Our target is a DUF5615 domain-containing protein from a Thermoproteota archaeon, and the sequence we have may be just one domain of it. The site consists of acidic side chains, small and hydrophobic residues on helices, and the adjoining loops. The binder is a 114-residue nanobody, numbered sequentially rather than by an antibody scheme.

Here is the target: MKVLTVGDLGIRGADDEEVLEAAAGLRVPLLSLDVKDFSRLHVSWLNGRMAHFGIILVSTKSLRILGPGGVAARVVEVLGWYRGQTGWVHYV

And here is the starting nanobody: QVQLVESGGGLVQAEGSLRLSCLVSGDDFERATLGWYRQAPGKQREFVARIFIYNRTKYADSVRGRFTISKDNSKKTLYLQMGSLQPEDTAVYYCRLVFLDVYWGQGTQVTVSS

Computed backbone of the complex, before any changes:
Amino acid sequence: MKVLTVGDLGIRGADDEEVLEAAAGLRVPLLSLDVKDFSRLHVSWLNGRMAHFGIILVSTKSLRILGPGGVAARVVEVLGWYRGQTGWVHYV
Amino acid sequence: QVQLVESGGGLVQAEGSLRLSCLVSGDDFERATLGWYRQAPGKQREFVARIFIYNRTKYADSVRGRFTISKDNSKKTLYLQMGSLQPEDTAVYYCRLVFLDVYWGQGTQVTVSS
Repeated sequence: MKVLTVGDLGIRGADDEEVLEAAAGLRVPLLSLDVKDFSRLHVSWLNGRMAHFGIILVSTKSLRILGPGGVAARVVEVLGWYRGQTGWVHYV
Repeated sequence: QVQLVESGGGLVQAEGSLRLSCLVSGDDFERATLGWYRQAPGKQREFVARIFIYNRTKYADSVRGRFTISKDNSKKTLYLQMGSLQPEDTAVYYCRLVFLDVYWGQGTQVTVSS
């Protein structure tokens, strides 16, 4: 099961929109802790009629409560719910 | 490994035109986000134009209406058509590719004389 994380490209100097575009090019969902910026990008893409393959947004609070293992388990569940769908955003 | 080679830079008079090319080696050209950035002496590198995987484009406000980004998937080449050039467009122009990693070309100098 594959998702792209912001850390994978952010460390290499990509901006948030470039990361979302990379995930779309790979046809995979994007996982990010940057709830504000990617919520904004989702709306921008919707207005521009651009499609992505899903965005999973994890708040810092949720990560603290669930821990990395809890977040991973939730992500697996979410990916099952949205399998084959595009343009969705899910908040953890 | 992806390599980016820019060409087409040079000296041009104000109000002139120039076309930059960026030849991409590697398999990810069609799925990549491609763009042009520029850096004038003493300034930070700045965004110029971007073309998305769905061929939608974005431009910096300073170049909108004067520059056109395009690509040719068969030639694996990214283009920047620059029109109505002004001295403030003088910079080193860089090709950028984003897919699984971020790649930069070495740059090509554009100098616009008044």

Every structure and outcome I'll describe was predicted by a model, and none was tested at the bench.

At the outset, the binder's CDR2 lay across the target's E17, E21, A24 and M50. Its CDR3 ran past the target's R12, E18, G25 and L26. A script chose changes to the binder, and each mutant was compared with its parent, the best design up to that point.

We began with Y54L/R96K, which likely ranked below the parent as a binder. Y54, in CDR2, had hydrogen-bonded to the backbone of the target's A51. R96, in CDR3, had bonded to the target's G13 backbone and formed a salt bridge with its E18. Leucine has no hydroxyl, and lysine keeps arginine's charge without its broad hydrogen-bonding head. Either loss could have mattered, but the mutant could not be placed reliably on the target.

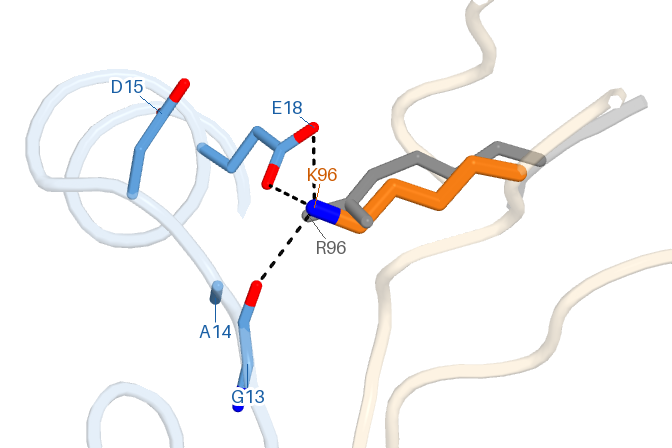
R96K beside the target's G13, A14, D15 and E18, with the old side chain gray, the new one orange and target residues blue. Here and below, any dashes link polar atoms that lie close in one sampled model; a bond that most other predictions lack is treated as absent in the text.

With R50M, the modelled complex seemed far more loosely bound. R50, in CDR2, had formed salt bridges with the target's D15, E17 and E18. Methionine is long and flexible but neutral, which presumably left that acidic cluster short of a partner. Again, no trustworthy binding geometry emerged.

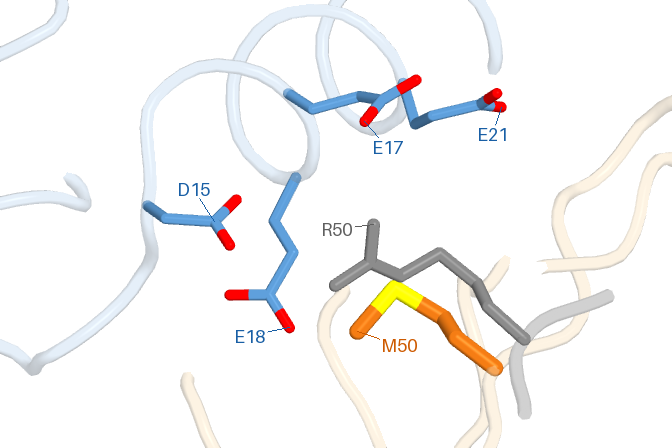
R50M with the target's D15, E17, E18 and E21.

Under T33A/D101R, the predicted interface became neither stronger nor weaker. In CDR1, alanine still touched the target's E21 but lost threonine's hydrogen bond. In CDR3, a salt bridge to the target's R12 gave way to two positive charges side by side. That sounds costly, but perhaps these bonds were worth little, or new contacts with the target's G25 and W45 compensated. We kept the parent.

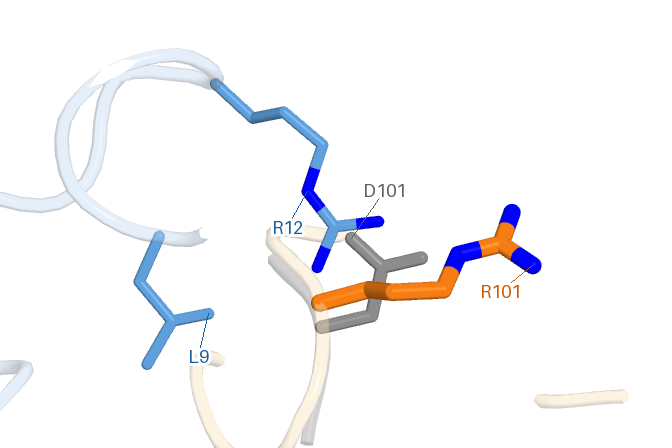
D101R with the target's L9 and R12.

Next came F52W/F99L, whose predicted binding was stronger than the parent's. In CDR2, F52 had rested against the target's E17, E21 and M50. Tryptophan instead met E21, A24 and W45, and hydrogen-bonded to the E21 backbone. In CDR3, L99 kept the target's G25 and L26 and added A22, perhaps because a branched chain fits this shallow helical surface better than a flat ring. We couldn't divide the credit, and both changes went forward.

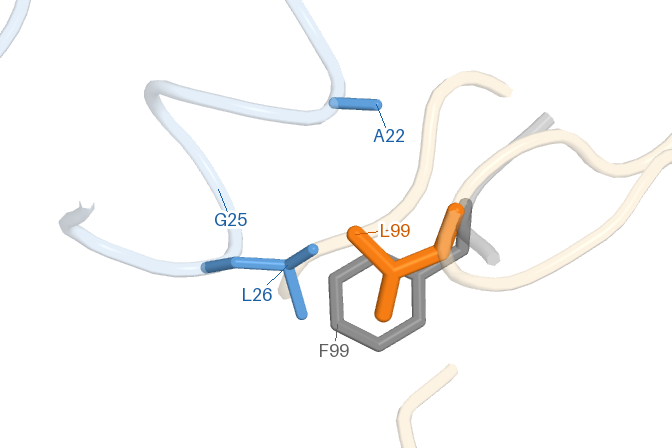
F99L with the target's A22, G25 and L26.

With R31I/I53L, the binder likely ranked far above its parent. Position 31, in CDR1, touched the target's G25 before and after. In CDR2, I53 had by now no consistent contact, and L53 merely grazed G25. Meanwhile the binder's R50 lost its bridge to the target's E18, and L99 slipped off G25. The contacts don't explain a gain this large. This became the new parent.

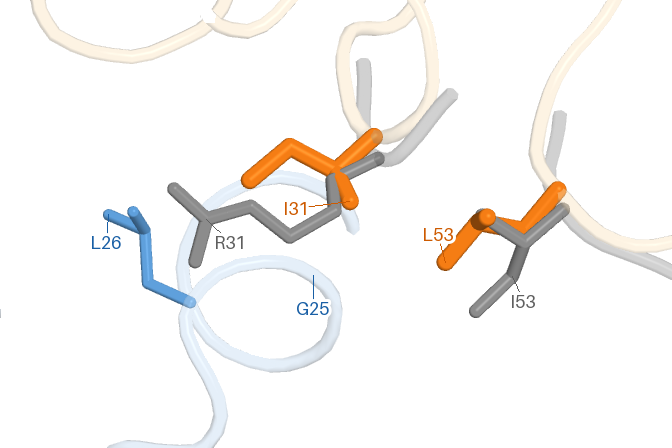
R31I and I53L with the target's G25 and L26.

With W52N, the modelled complex seemed more tightly bound. Asparagine gave up tryptophan's contacts with the target's A24 and W45, but hydrogen-bonded to its E21. The binder's L53 settled against the target's A24, and R50 traded a bridge to E21 for its earlier one to E18. A small polar residue may have suited the glutamate while making room for its neighbours. We carried N52 forward.

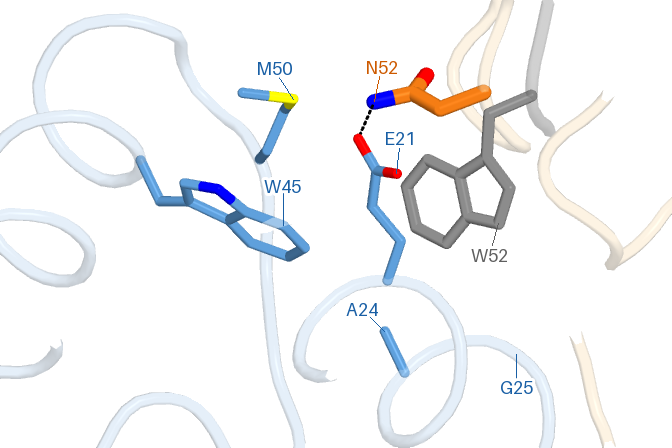
W52N with the target's E21, A24, G25, W45 and M50.

Under R96L/D101E, the predicted interface became much weaker. Leucine could not replace R96's bonds to the target's G13 and E18, and E101, though still acidic, lost hold of the target's R12. Since position 101 had earlier accepted even arginine, R96L is the likelier culprit, though it was never tried alone.

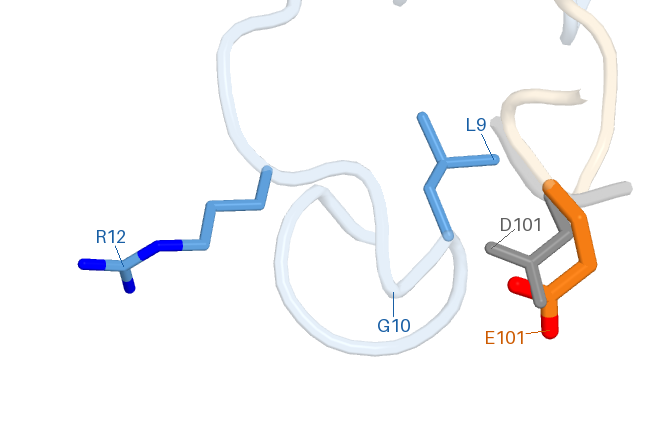
D101E with the target's L9, G10 and R12.

Then came V102W, whose computed binding was far weaker than the parent's. At this CDR3 position, tryptophan lay against the target's R12 just as valine had, but the binder's V98 lost contact with the target's E18. The big ring may have pushed the loop out of place.

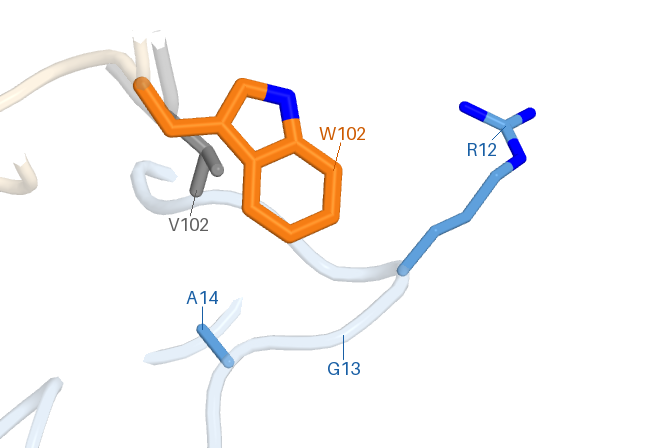
V102W with the target's R12, G13 and A14.

With E30S/D101S, the binder likely ranked alongside the parent, which we kept. Position 30, in CDR1, had no lasting target contact either way. S101 gave up the salt bridge and only brushed the target's L9 and R12. Once more that bridge looked dispensable, perhaps because water competes well for exposed charges.

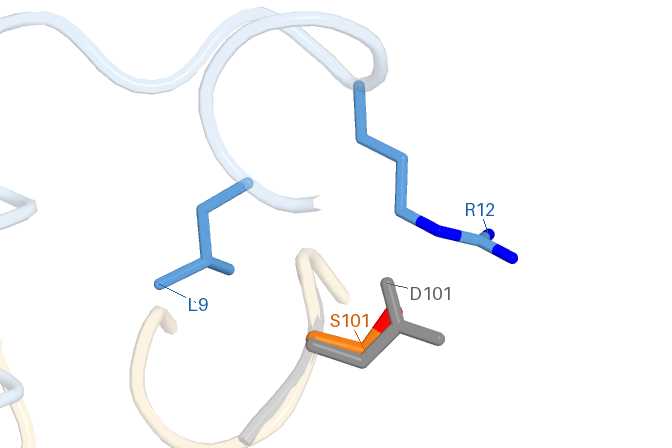
D101S with the target's L9 and R12.

With R50N/Y54I, the modelled complex seemed far more loosely bound. Short, neutral N50 hardly reached the target's E18 and made none of arginine's salt bridges. I54 kept the target's M50 but lost tyrosine's contact with W45 and its bond to the A51 backbone. Losing the charge fits what we saw with R50M, though both changes may have contributed.

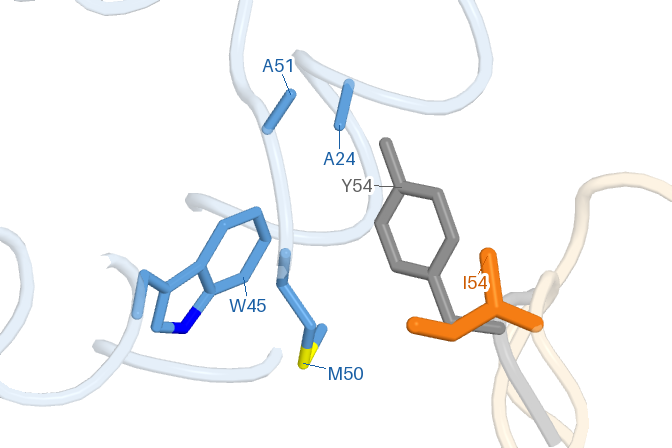
Y54I with the target's A24, W45, M50 and A51.

Under V98K/V102Q, the predicted interface became weaker. V98, in CDR3, had sat against the target's E18. You might expect lysine to pair with that acid, but it only skimmed the target's L9 and A14. Q102 exchanged valine's packing against the target's R12 for a bond to its backbone. Compact nonpolar contacts may have been worth more here.

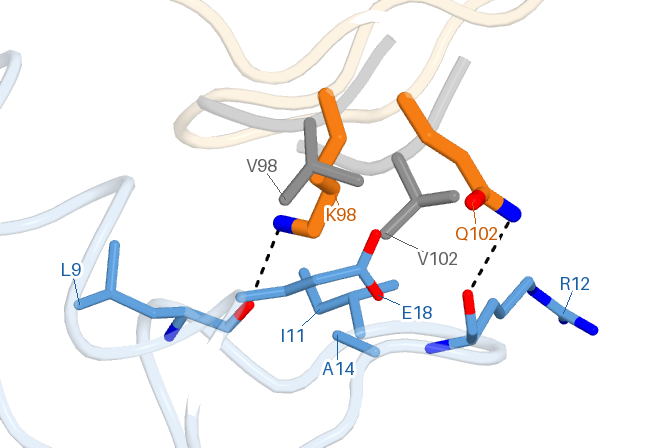
V102Q and V98K with the target's L9, I11, R12, A14 and E18.

For R56K/V102K, predicted binding was far weaker than the parent's. In CDR2, K56 still touched the target's M50 but lost arginine's hydrogen bond to the G48 backbone. K102 reached the target's I11 and bonded to the R12 backbone, while the binder's R96 lost its bond to the target's G13 and L53 left A24. So keeping the charge at 56 did not protect this mutant, and a long residue at 102 may again have disturbed CDR3.

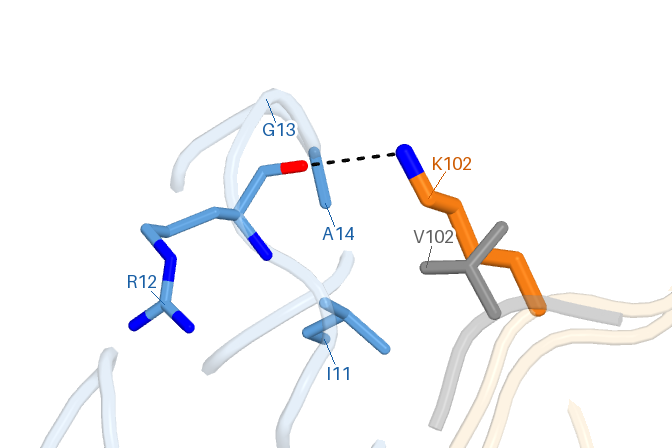
V102K with the target's I11, R12, G13 and A14.

With L53K/R56Y, the binder likely ranked far below the parent. Y56 preserved both the bond to the target's G48 and the contact with its M50. K53 replaced leucine's packing against the target's A24 with a backbone hydrogen bond, and brought a positive charge near the target's R27. Repulsion is a plausible cause, but we can't clear the tyrosine.

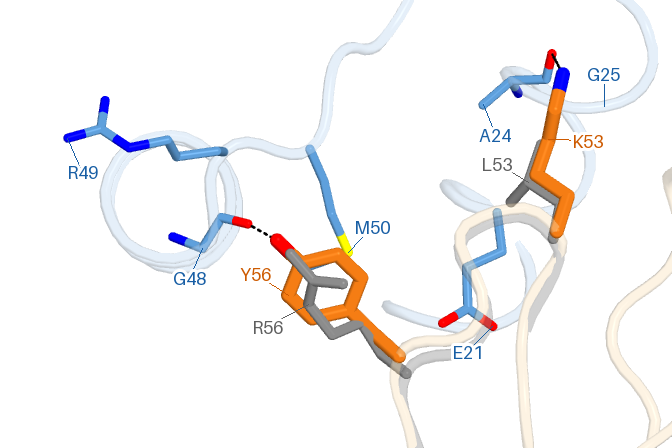
R56Y and L53K with the target's E21, A24, G25, G48, R49 and M50.

With I31N, the modelled complex seemed just as tightly bound. Asparagine lay against the target's G25 as isoleucine had, and the binder's L99 regained that glycine too. Position 31 apparently did not need to be hydrophobic. The parent kept I31.

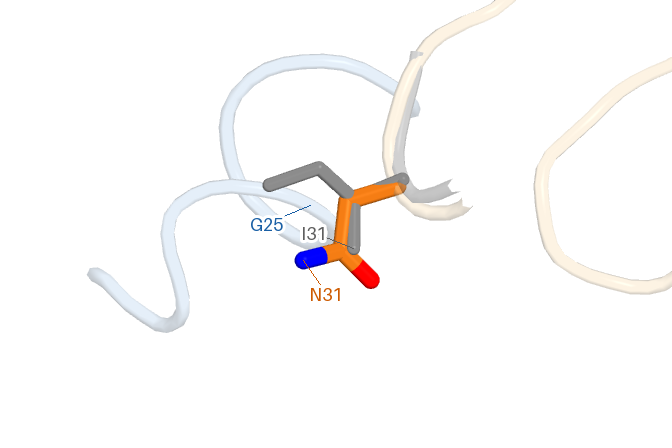
I31N with the target's G25.

Under E30S alone, the predicted interface became neither stronger nor weaker. Neither residue engaged the target consistently, so the parent stood. This also suggests that E30S had not been masking a penalty from D101S earlier.

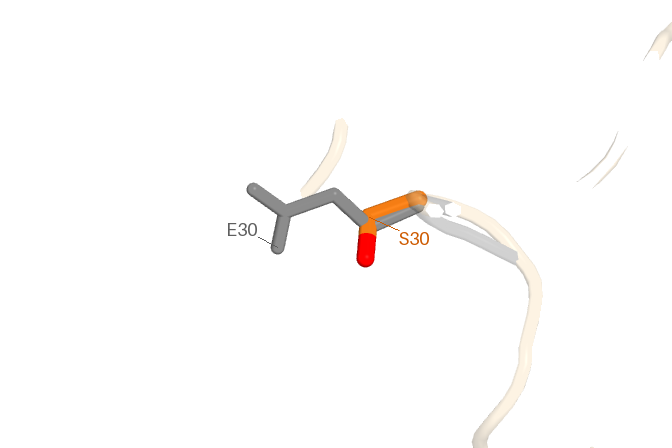
E30S, with no target residue near enough to be drawn.

For R50Y/V98L, computed binding was weaker than the parent's. Y50 lay against the target's E18 and E21 and hydrogen-bonded to E21, but the salt bridges were gone. L98 kept the target's E18 and added L9 and A14, while the binder's R96 lost its bond to the target's G13. The extra packing apparently could not pay for those polar losses.

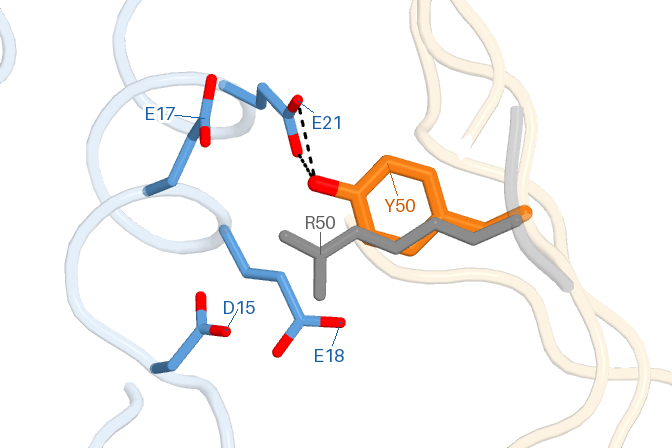
R50Y with the target's D15, E17, E18 and E21.

With Y54K/V98P, the binder likely ranked far below the parent. Lysine removed the ring that had lain against the target's W45 and M50. Proline replaced the valine beside the target's E18, and its constrained backbone could have distorted CDR3. The mutant's placement was too uncertain to tell us more.

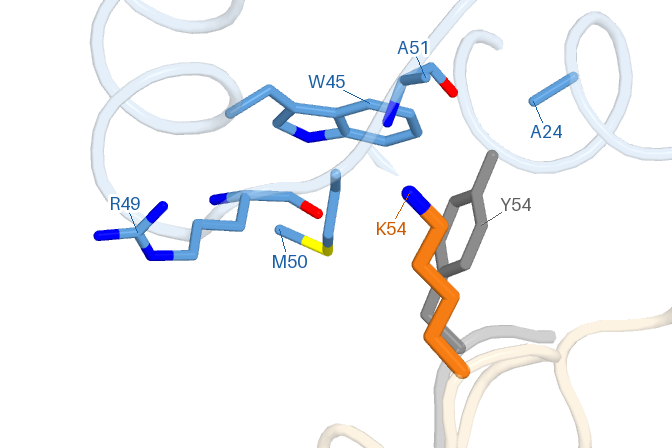
Y54K, laid onto the earlier design's pose, with the target's A24, W45, R49, M50 and A51.

With L53F, the modelled complex seemed more loosely bound. Phenylalanine kept leucine's contact with the target's A24 and added G25, so the contacts alone don't explain the decline. A rigid ring may simply have sat less comfortably against the helix.

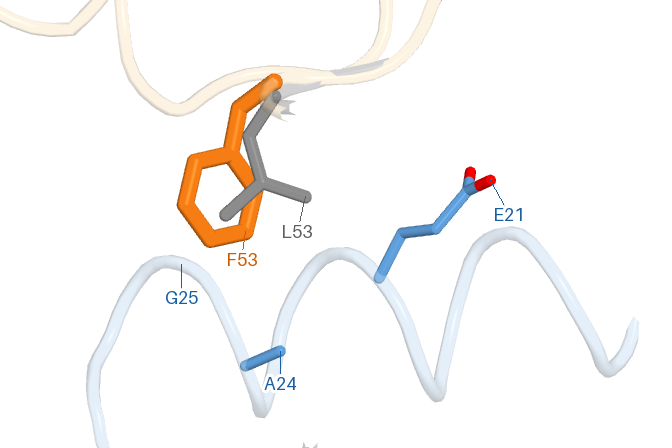
L53F with the target's E21, A24 and G25.

The best design overall was therefore the one we reached with W52N, which differed from the start by R31I/F52N/I53L/F99L. It was predicted to bind far better than the starting nanobody, with a confidently modelled interface.

Here is its sequence: QVQLVESGGGLVQAEGSLRLSCLVSGDDFEIATLGWYRQAPGKQREFVARINLYNRTKYADSVRGRFTISKDNSKKTLYLQMGSLQPEDTAVYYCRLVLLDVYWGQGTQVTVSS

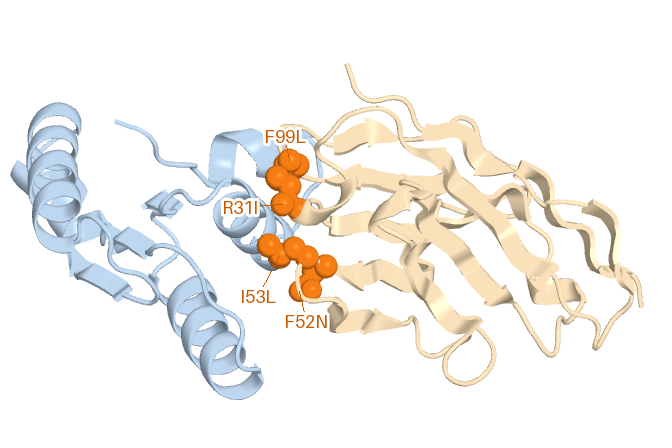
The final complex, with the target pale blue, the binder pale orange and the side chains that differ from the start as orange spheres.

So what does this target want from a binder? Above all, the predictions favor arginine at binder position 50, facing the target's D15, E17 and E18. The binder's R96 and K58 also served that cluster, although R96 was only changed in pairs and K58 never. On the target's helix, the predictions favor a small polar residue at 52 for E21, leucine at 53 for A24, and leucine at 99 for A22 and L26, with the binder's L100 alongside. They also support keeping Y54 and R56 against the target's stretch from W45 to A51, and compact valines at 98 and 102, though much of that evidence came from paired changes.

Binder positions 30, 31, 33 and 101 looked more forgiving. The things to avoid, by these predictions, are a neutral residue at 50, bulk at 102, an aromatic ring at 53, and probably a positive charge near the target's R27. And an added contact was no guarantee of better predicted binding, particularly when the arginines facing the acidic cluster lost bonds of their own.